The target was a glycosyl transferase family 28 C-terminal domain-containing protein from Lactobacillaceae.

Target sequence: MIFVTVGTHEQPFDRLLREVDKLIEKKVITEKVIMQTGFSKYTPKNAEWKSFLSYDQMDQMIVSSHIVISHGGPASFLNVMSQGKTPIVVPRLSEFHEHVNDHQLIFVQQLIDRGYDIKLVNPIDNLGDTIKQYDKHAESYKSHNSQFMDSFENVVHDLF

Starting minibinder: MSKVLEFLVEILDLALEGKLDSEKFKEIREKVKKLMSYAQPEDYDFVEDFLDTIEKKIVKEENQ

Predicted structure:
């Protein structure tokens, strides 16, 4: 099952919902899809959907899903990572009026640069290929985290 | 904001290594607040969402 979440930000994220619907119609996605649509105006045609989920329902959807496609809100994609899964992240972008700034993109890119295992999708046209190749991802997250700890302890010490 | 976001990455690493507790995280919130002293209101929502997420993880681990 694939779970898609756009979060609860008041600006719509129709661009993600439309792309996933298109991929289902084209048979790029053939497994069951459930979408959390938030305040978005687009209504999915090829998937089950609900506007809002409780925290417990969100956690259950993430646990039950083979692939989670998340917006770039930290609470959302970090929850996926905390479940031992590699999130596919499609950031909300200011150029599409999905957020007032591009902090989602910038932060996710910084995490990837540090070796965190995240599949960033920008431009959205890459989403289909990212889904097709998902099962071939690397385990770089654990290796980077171990090496980073020695360096980071020195930085944190200087801050405190 | 770039420096603040870089610091959030470092906070995440500490949290995942289990090196943060509630007392140390209170100090981290104060440091982040100082780093954001000239930030725009819309910048605070992203940072607070992150810090709240990390705090929930810390509390969950302390209760295990």
């Amino acid at each position: 099952m694939i779970f898609v979440t756009v979060g609860t930000h008041e600006q719509p994220f129709d661009r993600l919902l439309r792309e996933v619907d298109k991929l289902i119609e084209k048979k790029v996605i053939t497994e069951k899809v459930i979408m959390q649509t938030g305040f978005s105006k687009y209504t999915p045609k090829n998937a089950e959907w609900k506007s809002f989920l409780s925290y417990d329902q969100m956690d259950q959807m993430i646990v039950s899903s083979h692939i989670v496609i998340s917006h770039g809100g930290p609470a959302s994609f970090l929850n996926v990572m905390s479940q031992g899964k590699t999130p596919i992240v499609v950031p909300r972008l200011s150029e599409f009026h999905e957020h007032v700034n591009d902090h989602q993109l910038i932060f996710v890119q910084q995490l990837i640069d540090r070796g965190y295992d995240i599949k960033l999708v920008n431009p959205i046209d890459n989403l289909g290929d990212t889904i097709k190749q998902y099962d071939k991802h690397a385990e770089s997250y654990k290796s980077h985290n171990s090496q980073f700890m020695d360096s980071f302890e020195n930085v944190v010490h200087d801050l405190f | 904001m770039s420096k603040v976001l870089e610091f959030l990455v470092e906070i995440l690493d500490l949290a995942l290594e289990g090196k943060l507790d509630s007392e140390k995280f209170k100090e981290i919130r104060e440091k982040v607040k100082k780093l954001m002293s000239y930030a725009q209101p819309e910048d605070y929502d992203f940072v607070e969402d992150f810090l709240d997420t990390i705090e929930k993880k810390i509390v969950k681990e302390e209760n295990q």

All structures and binding effects described here were predicted by computation, and none was measured.

## Variant 1: D13F + T53Y

With D13F + T53Y, predicted affinity was far lower than for the starting design, which remained the running best. D13, in the binder's first helix, had made hydrogen bonds with target Y116, including a backbone bond. T53, in the third helix, had rested against target A75 and L78. The variant could not be placed reliably on the target. Phenylalanine cannot reproduce the hydrogen bonding of a carboxylate, and tyrosine needs more room than threonine, so either change may have been responsible.

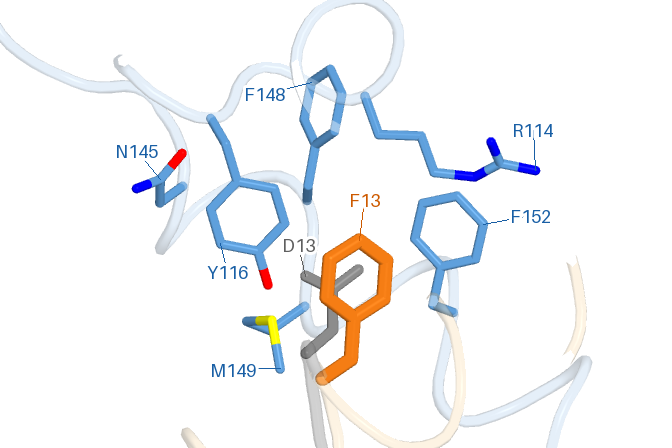
D13F near target R114, Y116 and F152, with the old side chain in gray, the new one in orange and target residues in blue. Here and below, any dashes link polar atoms that lie close in one sampled model; the text follows the consensus of the predictions, so the two can differ.

## Variant 2: D45E + K56R

D45E + K56R was superior by the score and became the running best. Both changes lay in the third helix and preserved charge. D45 had lacked a consistent partner, whereas E45 formed a hydrogen bond with target H9, plausibly through its extra reach. K56 had only grazed target Y55, and R56 grazed both Y55 and A75. The hydrogen bond was the clearer structural gain, but neither change was tested alone.

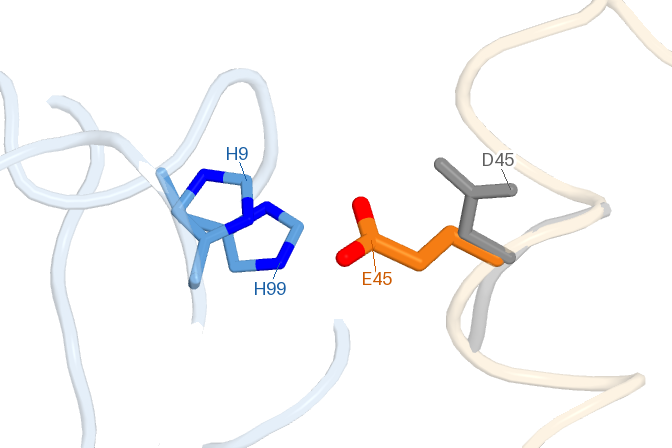
D45E beside target H9 and H99, with the old binder superimposed on the new pose.

## Variant 3: E17Y + F46H

The variant carrying E17Y + F46H was expected to be a much weaker binder and was dropped. E17, in the first helix, had touched target F152, while F46, in the third, had nestled among target P74, H103, Q104 and F107. No dependable binding geometry emerged afterward. A smaller, more polar imidazole may have filled the phenyl ring's site poorly, although E17Y could also have contributed.

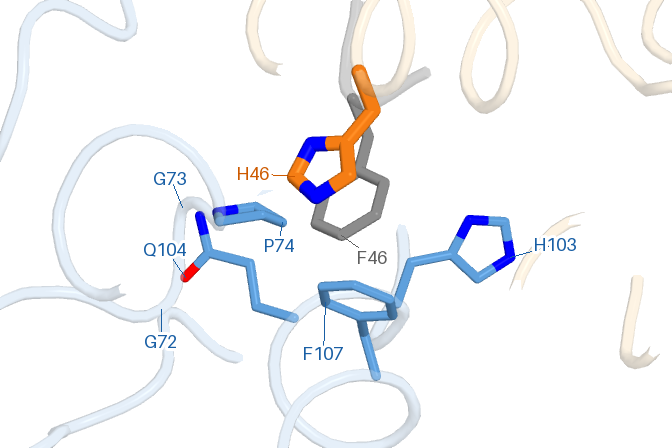
F46H among target P74, H103, Q104 and F107.

## Variant 4: E45Q + T53R

E45Q + T53R gave far lower predicted affinity, so the running best stood. Binder E45 had been hydrogen-bonded to target H9, and T53 had lain against target A75 and L78. The new complex was too uncertain for its contacts to be read. A long, charged arginine seemed ill suited to that nonpolar patch, but its effect could not be separated from the loss of charge at position 45.

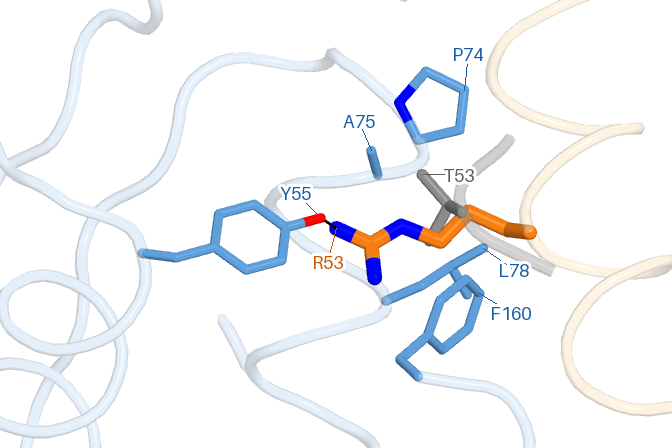
T53R near target Y55, P74, A75 and L78.

## Variant 5: D13E + L16E

D13E + L16E, both in the first helix, was inferior by the score and was not kept. In the running best, D13 formed a salt bridge with target R114 and a hydrogen bond with Y116. The longer E13 kept the bridge and still touched Y116, but lost the hydrogen bond. Binder L16 had leaned on the same tyrosine, whereas E16 only brushed it and target H144. Both changes thus loosened contact with Y116, a plausible cause of the decline.

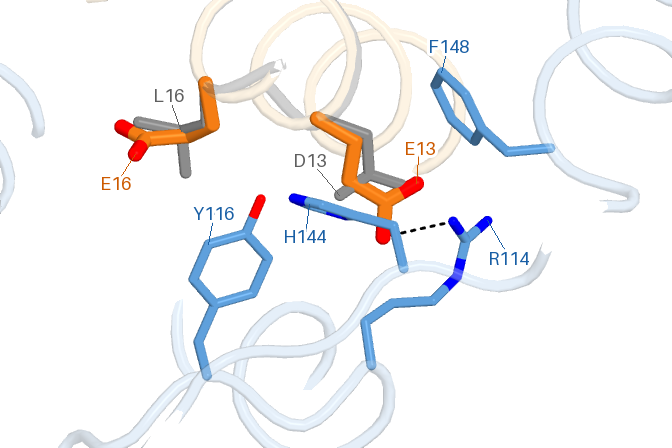
D13E + L16E near target R114, Y116 and H144, with the old binder superimposed on the new pose.

## Variant 6: L16V

L16V raised predicted affinity and joined D45E + K56R in the running best. Valine preserved the contact with target Y116 using a shorter side chain that was still nonpolar. Elsewhere, binder K57 gained a hydrogen bond to target S82. A subtle adjustment in fit may have helped, but the contacts at position 16 did not themselves explain the gain.

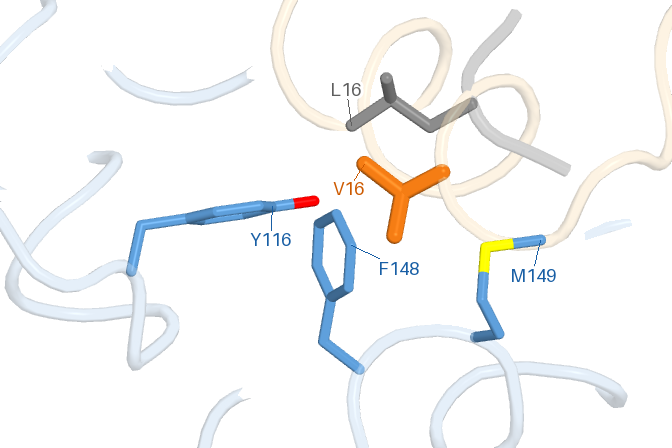
L16V beside target Y116, F148 and M149.

## Variant 7: F50L

F50L was far inferior by the score and was discarded. From the third helix, F50 had reached a hydrophobic patch made of target P74, L78 and F107. With leucine, the binder had no well-defined placement. Hydrophobicity alone was apparently insufficient, and the broad, flat ring may have been needed to span the patch.

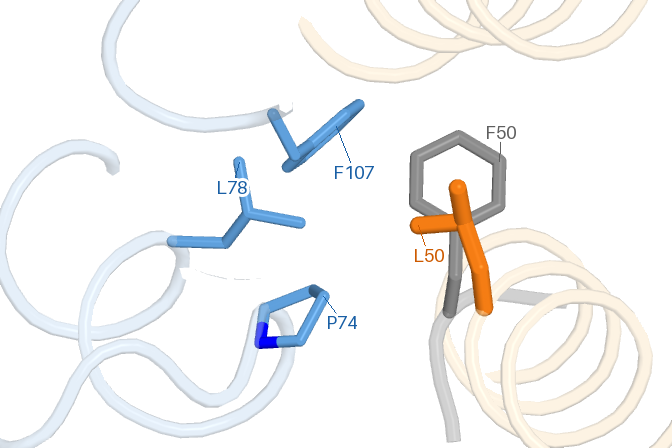
F50L facing target P74, L78 and F107.

## Variant 8: F50I

Predicted affinity fell sharply with F50I, and the running best was unchanged. Isoleucine still met target P74 and F107 but no longer reached L78. The binder shifted, its L8 leaving target F107 and its L12 leaving target L78 and L111. A new hydrogen bond from binder D43 to target H103 did not make up the difference. F50 therefore seemed to support the seating of the first helix as well as its own.

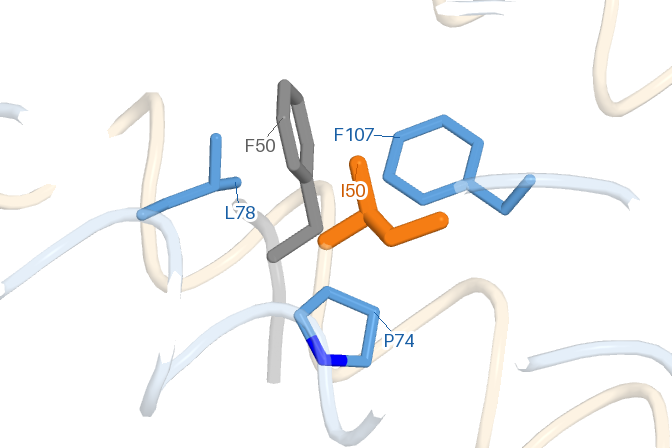
F50I with target P74, L78 and F107.

## Variant 9: L8I + F50W

L8I + F50W was expected to bind much more weakly and was set aside. Binder L8, in the first helix, had shared target F107 with F50, and changing both left no trustworthy model of the complex. The larger indole may have crowded the patch, or the branching of isoleucine near the backbone may have spoiled the fit at position 8.

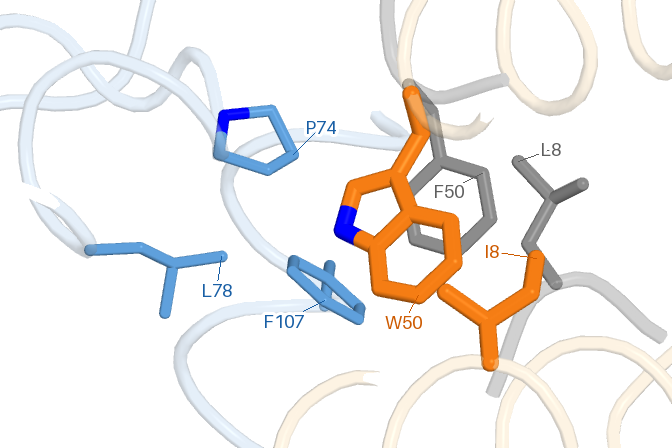
L8I + F50W around target P74, L78 and F107.

## Variant 10: D13W

With D13W, predicted affinity was far lower, and aspartate was retained. In the running best, D13 combined a salt bridge to target R114, hydrogen bonds to Y116 and contact with F152. Tryptophan left the binder's position unresolved. This single change suggested that a large aromatic surface could not stand in for a compact, charged hydrogen-bond acceptor here.

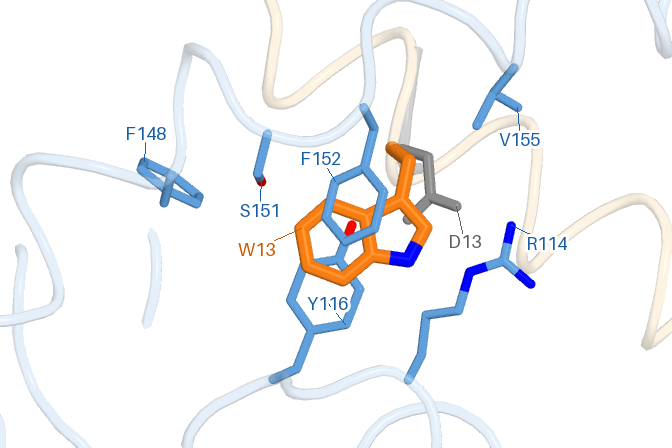
D13W near target R114, Y116 and F152, with the variant superimposed on the earlier design's pose.

## Variant 11: E42D

E42D left predicted affinity about the same and was not adopted. At this third-helix position, both glutamate and aspartate lay against V100 in a target loop. With charge and contact preserved, the difference in length appeared to matter little.

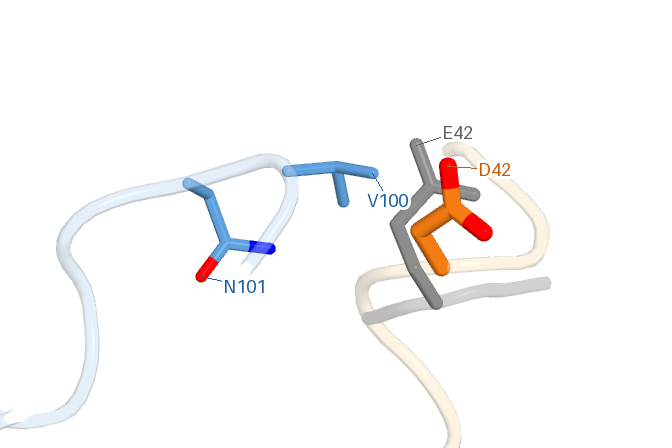
E42D beside target V100 and N101.

## Variant 12: E17M

By the score, E17M was roughly level with the running best, which stayed in place. Methionine touched target F152 just as glutamate had, while the hydrogen bond between binder K57 and target S82 disappeared. Neither that bond nor the charge at position 17 seemed essential.

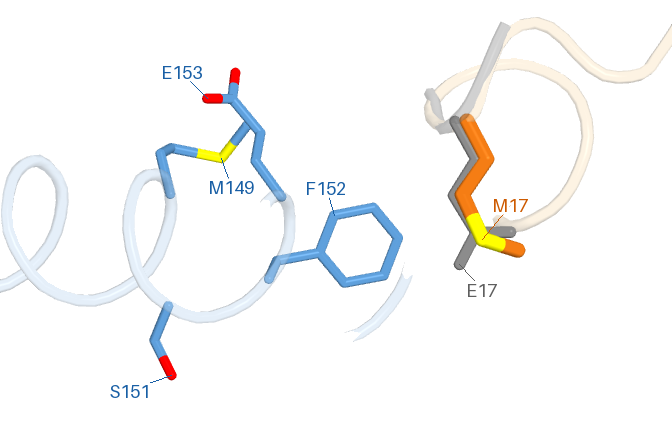
E17M near target M149, F152 and E153.

## Variant 13: D13L + V16L

A much weaker binder was expected from D13L + V16L, and neither change was carried forward. No reliable arrangement on the target was found. Leucine approximates the shape of aspartate but cannot supply its salt bridge to target R114 or its side-chain hydrogen bonding to Y116. Because V16L merely restored a residue that had sat against Y116 in the previous running best, D13L was the likelier cause.

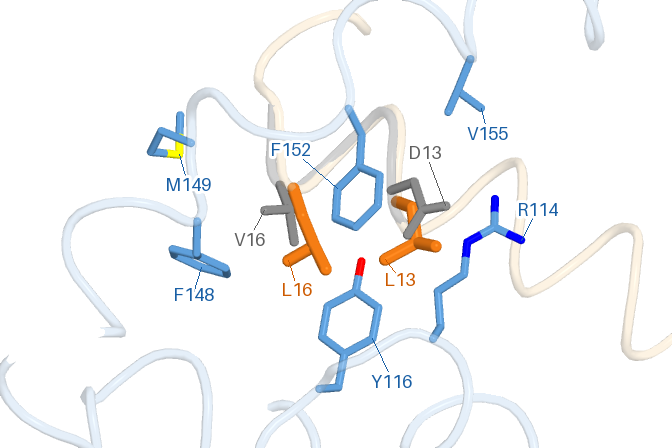
D13L + V16L near target R114, Y116 and F152, with the variant superimposed on the earlier design's pose.

## Variant 14: F50V

F50V lowered predicted affinity greatly and was rejected. Like isoleucine, valine kept target P74 and F107, lost L78 and shifted the binder. Binder L8 parted from target F107, L12 from target L111, and E45 lost its hydrogen bond to target H9. Once more, a smaller residue at position 50 appeared to unsettle contacts well beyond its own.

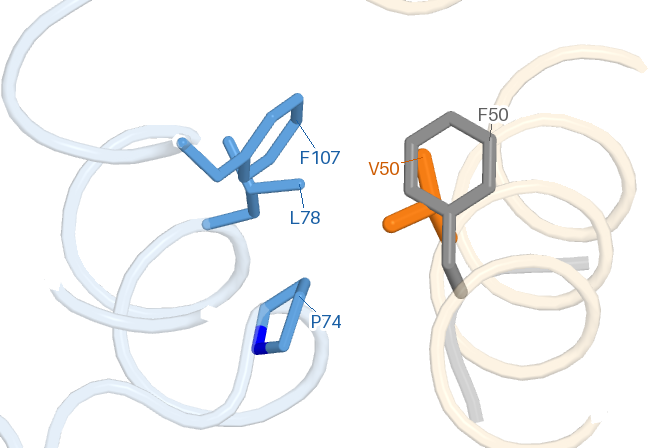
F50V opposite target P74, L78 and F107.

## Variant 15: F46W

The score placed F46W far below the running best, so phenylalanine stayed. Tryptophan retained contact with target P74 and F107 but gave up H103 and Q104. As the binder moved, its D43 gained a hydrogen bond to target H103, but its E45 and D49 lost theirs to target H9 and the A75 backbone, and its T53 left target L78. The indole was probably too large to fit without displacing the third helix.

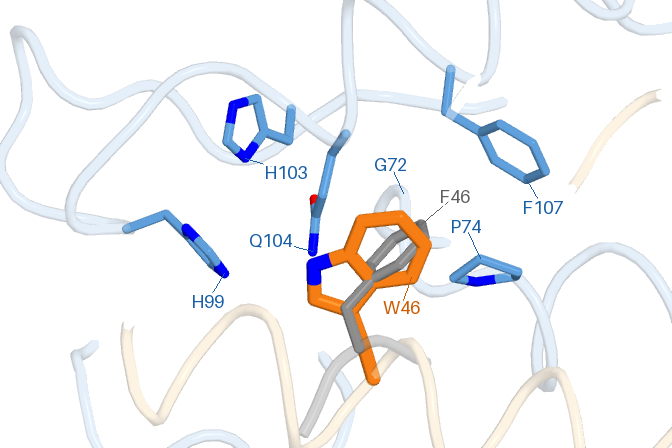
F46W among target P74, H103, Q104 and F107.

## Variant 16: D13G + F46V

D13G + F46V had far lower predicted affinity and was not retained. Glycine removed the side chain that had engaged target R114 and Y116, and may also have destabilized the first helix. Valine replaced the ring that had lain among target P74, H103, Q104 and F107. The resulting complex was too uncertain to interpret, and either loss might have sufficed.

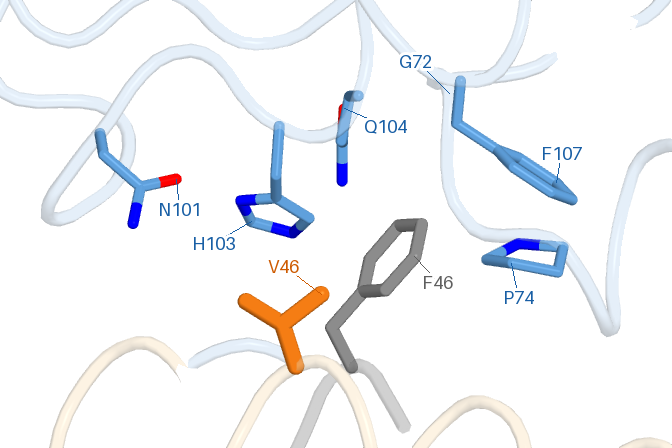
F46V near target P74, H103, Q104 and F107.

## Variant 17: L5Y + L8M

L5Y + L8M, both in the first helix, was expected to be a stronger binder and became the running best. L5 had contacted only target I106, whereas Y5 lay against H103, I106, F107 and Q110 and formed a hydrogen bond with H103. M8 kept leucine's contact with target F107. Binder D43 also gained a hydrogen bond to target H103, while V9 lost target F107 and E45 lost its bond to target H9. A ring bearing a hydroxyl plausibly suited this partly polar face of the target helix, though the two changes were not tested separately.

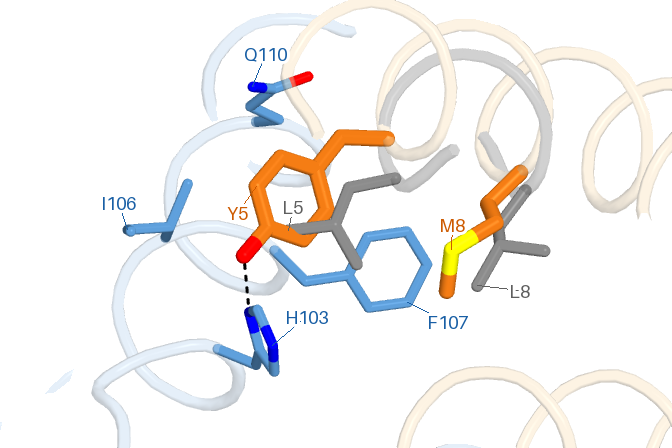
L5Y + L8M against target H103, I106, F107 and Q110.

## The resulting design

The best design overall carried L5Y + L8M + L16V + D45E + K56R. Its predicted affinity was far higher than that of the starting design, and its interface was modelled with confidence.

Final sequence: MSKVYEFMVEILDLAVEGKLDSEKFKEIREKVKKLMSYAQPEDYEFVEDFLDTIERKIVKEENQ

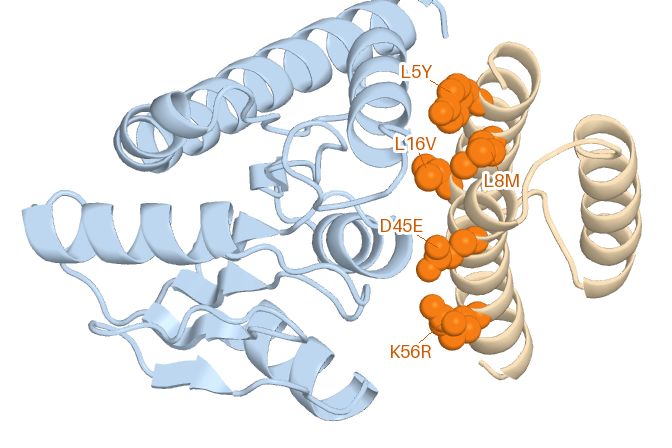
The whole final complex, with the target in pale blue, the binder in pale orange and the side chains that differ from the start as orange spheres.

## What the target favored

The predictions favored a hydrophobic center built on phenylalanines at binder positions 46 and 50, covering target P74, L78 and F107. Binder M8, V9, L12 and T53 extended this contact, and D49 bonded to the backbone of target A75. On one flank, aspartate was preferred at position 13, pairing with target R114 and Y116, with a small nonpolar valine at 16. On the other, tyrosine at 5, introduced with methionine at 8, joined D43 in hydrogen bonding to target H103. E45 and R56 were favored as a pair, although the bond to target H9 did not persist. Positions 17 and 42 each tolerated the change tried alone there.

The predictions argued against aliphatic residues at 50, tryptophan at 46 and hydrophobic replacements at 13. Tryptophan at 50, smaller residues at 46, glutamate or glycine at 13, glutamate at 16 and bulky residues at 53 also appeared unfavorable, but only paired changes supported those cautions.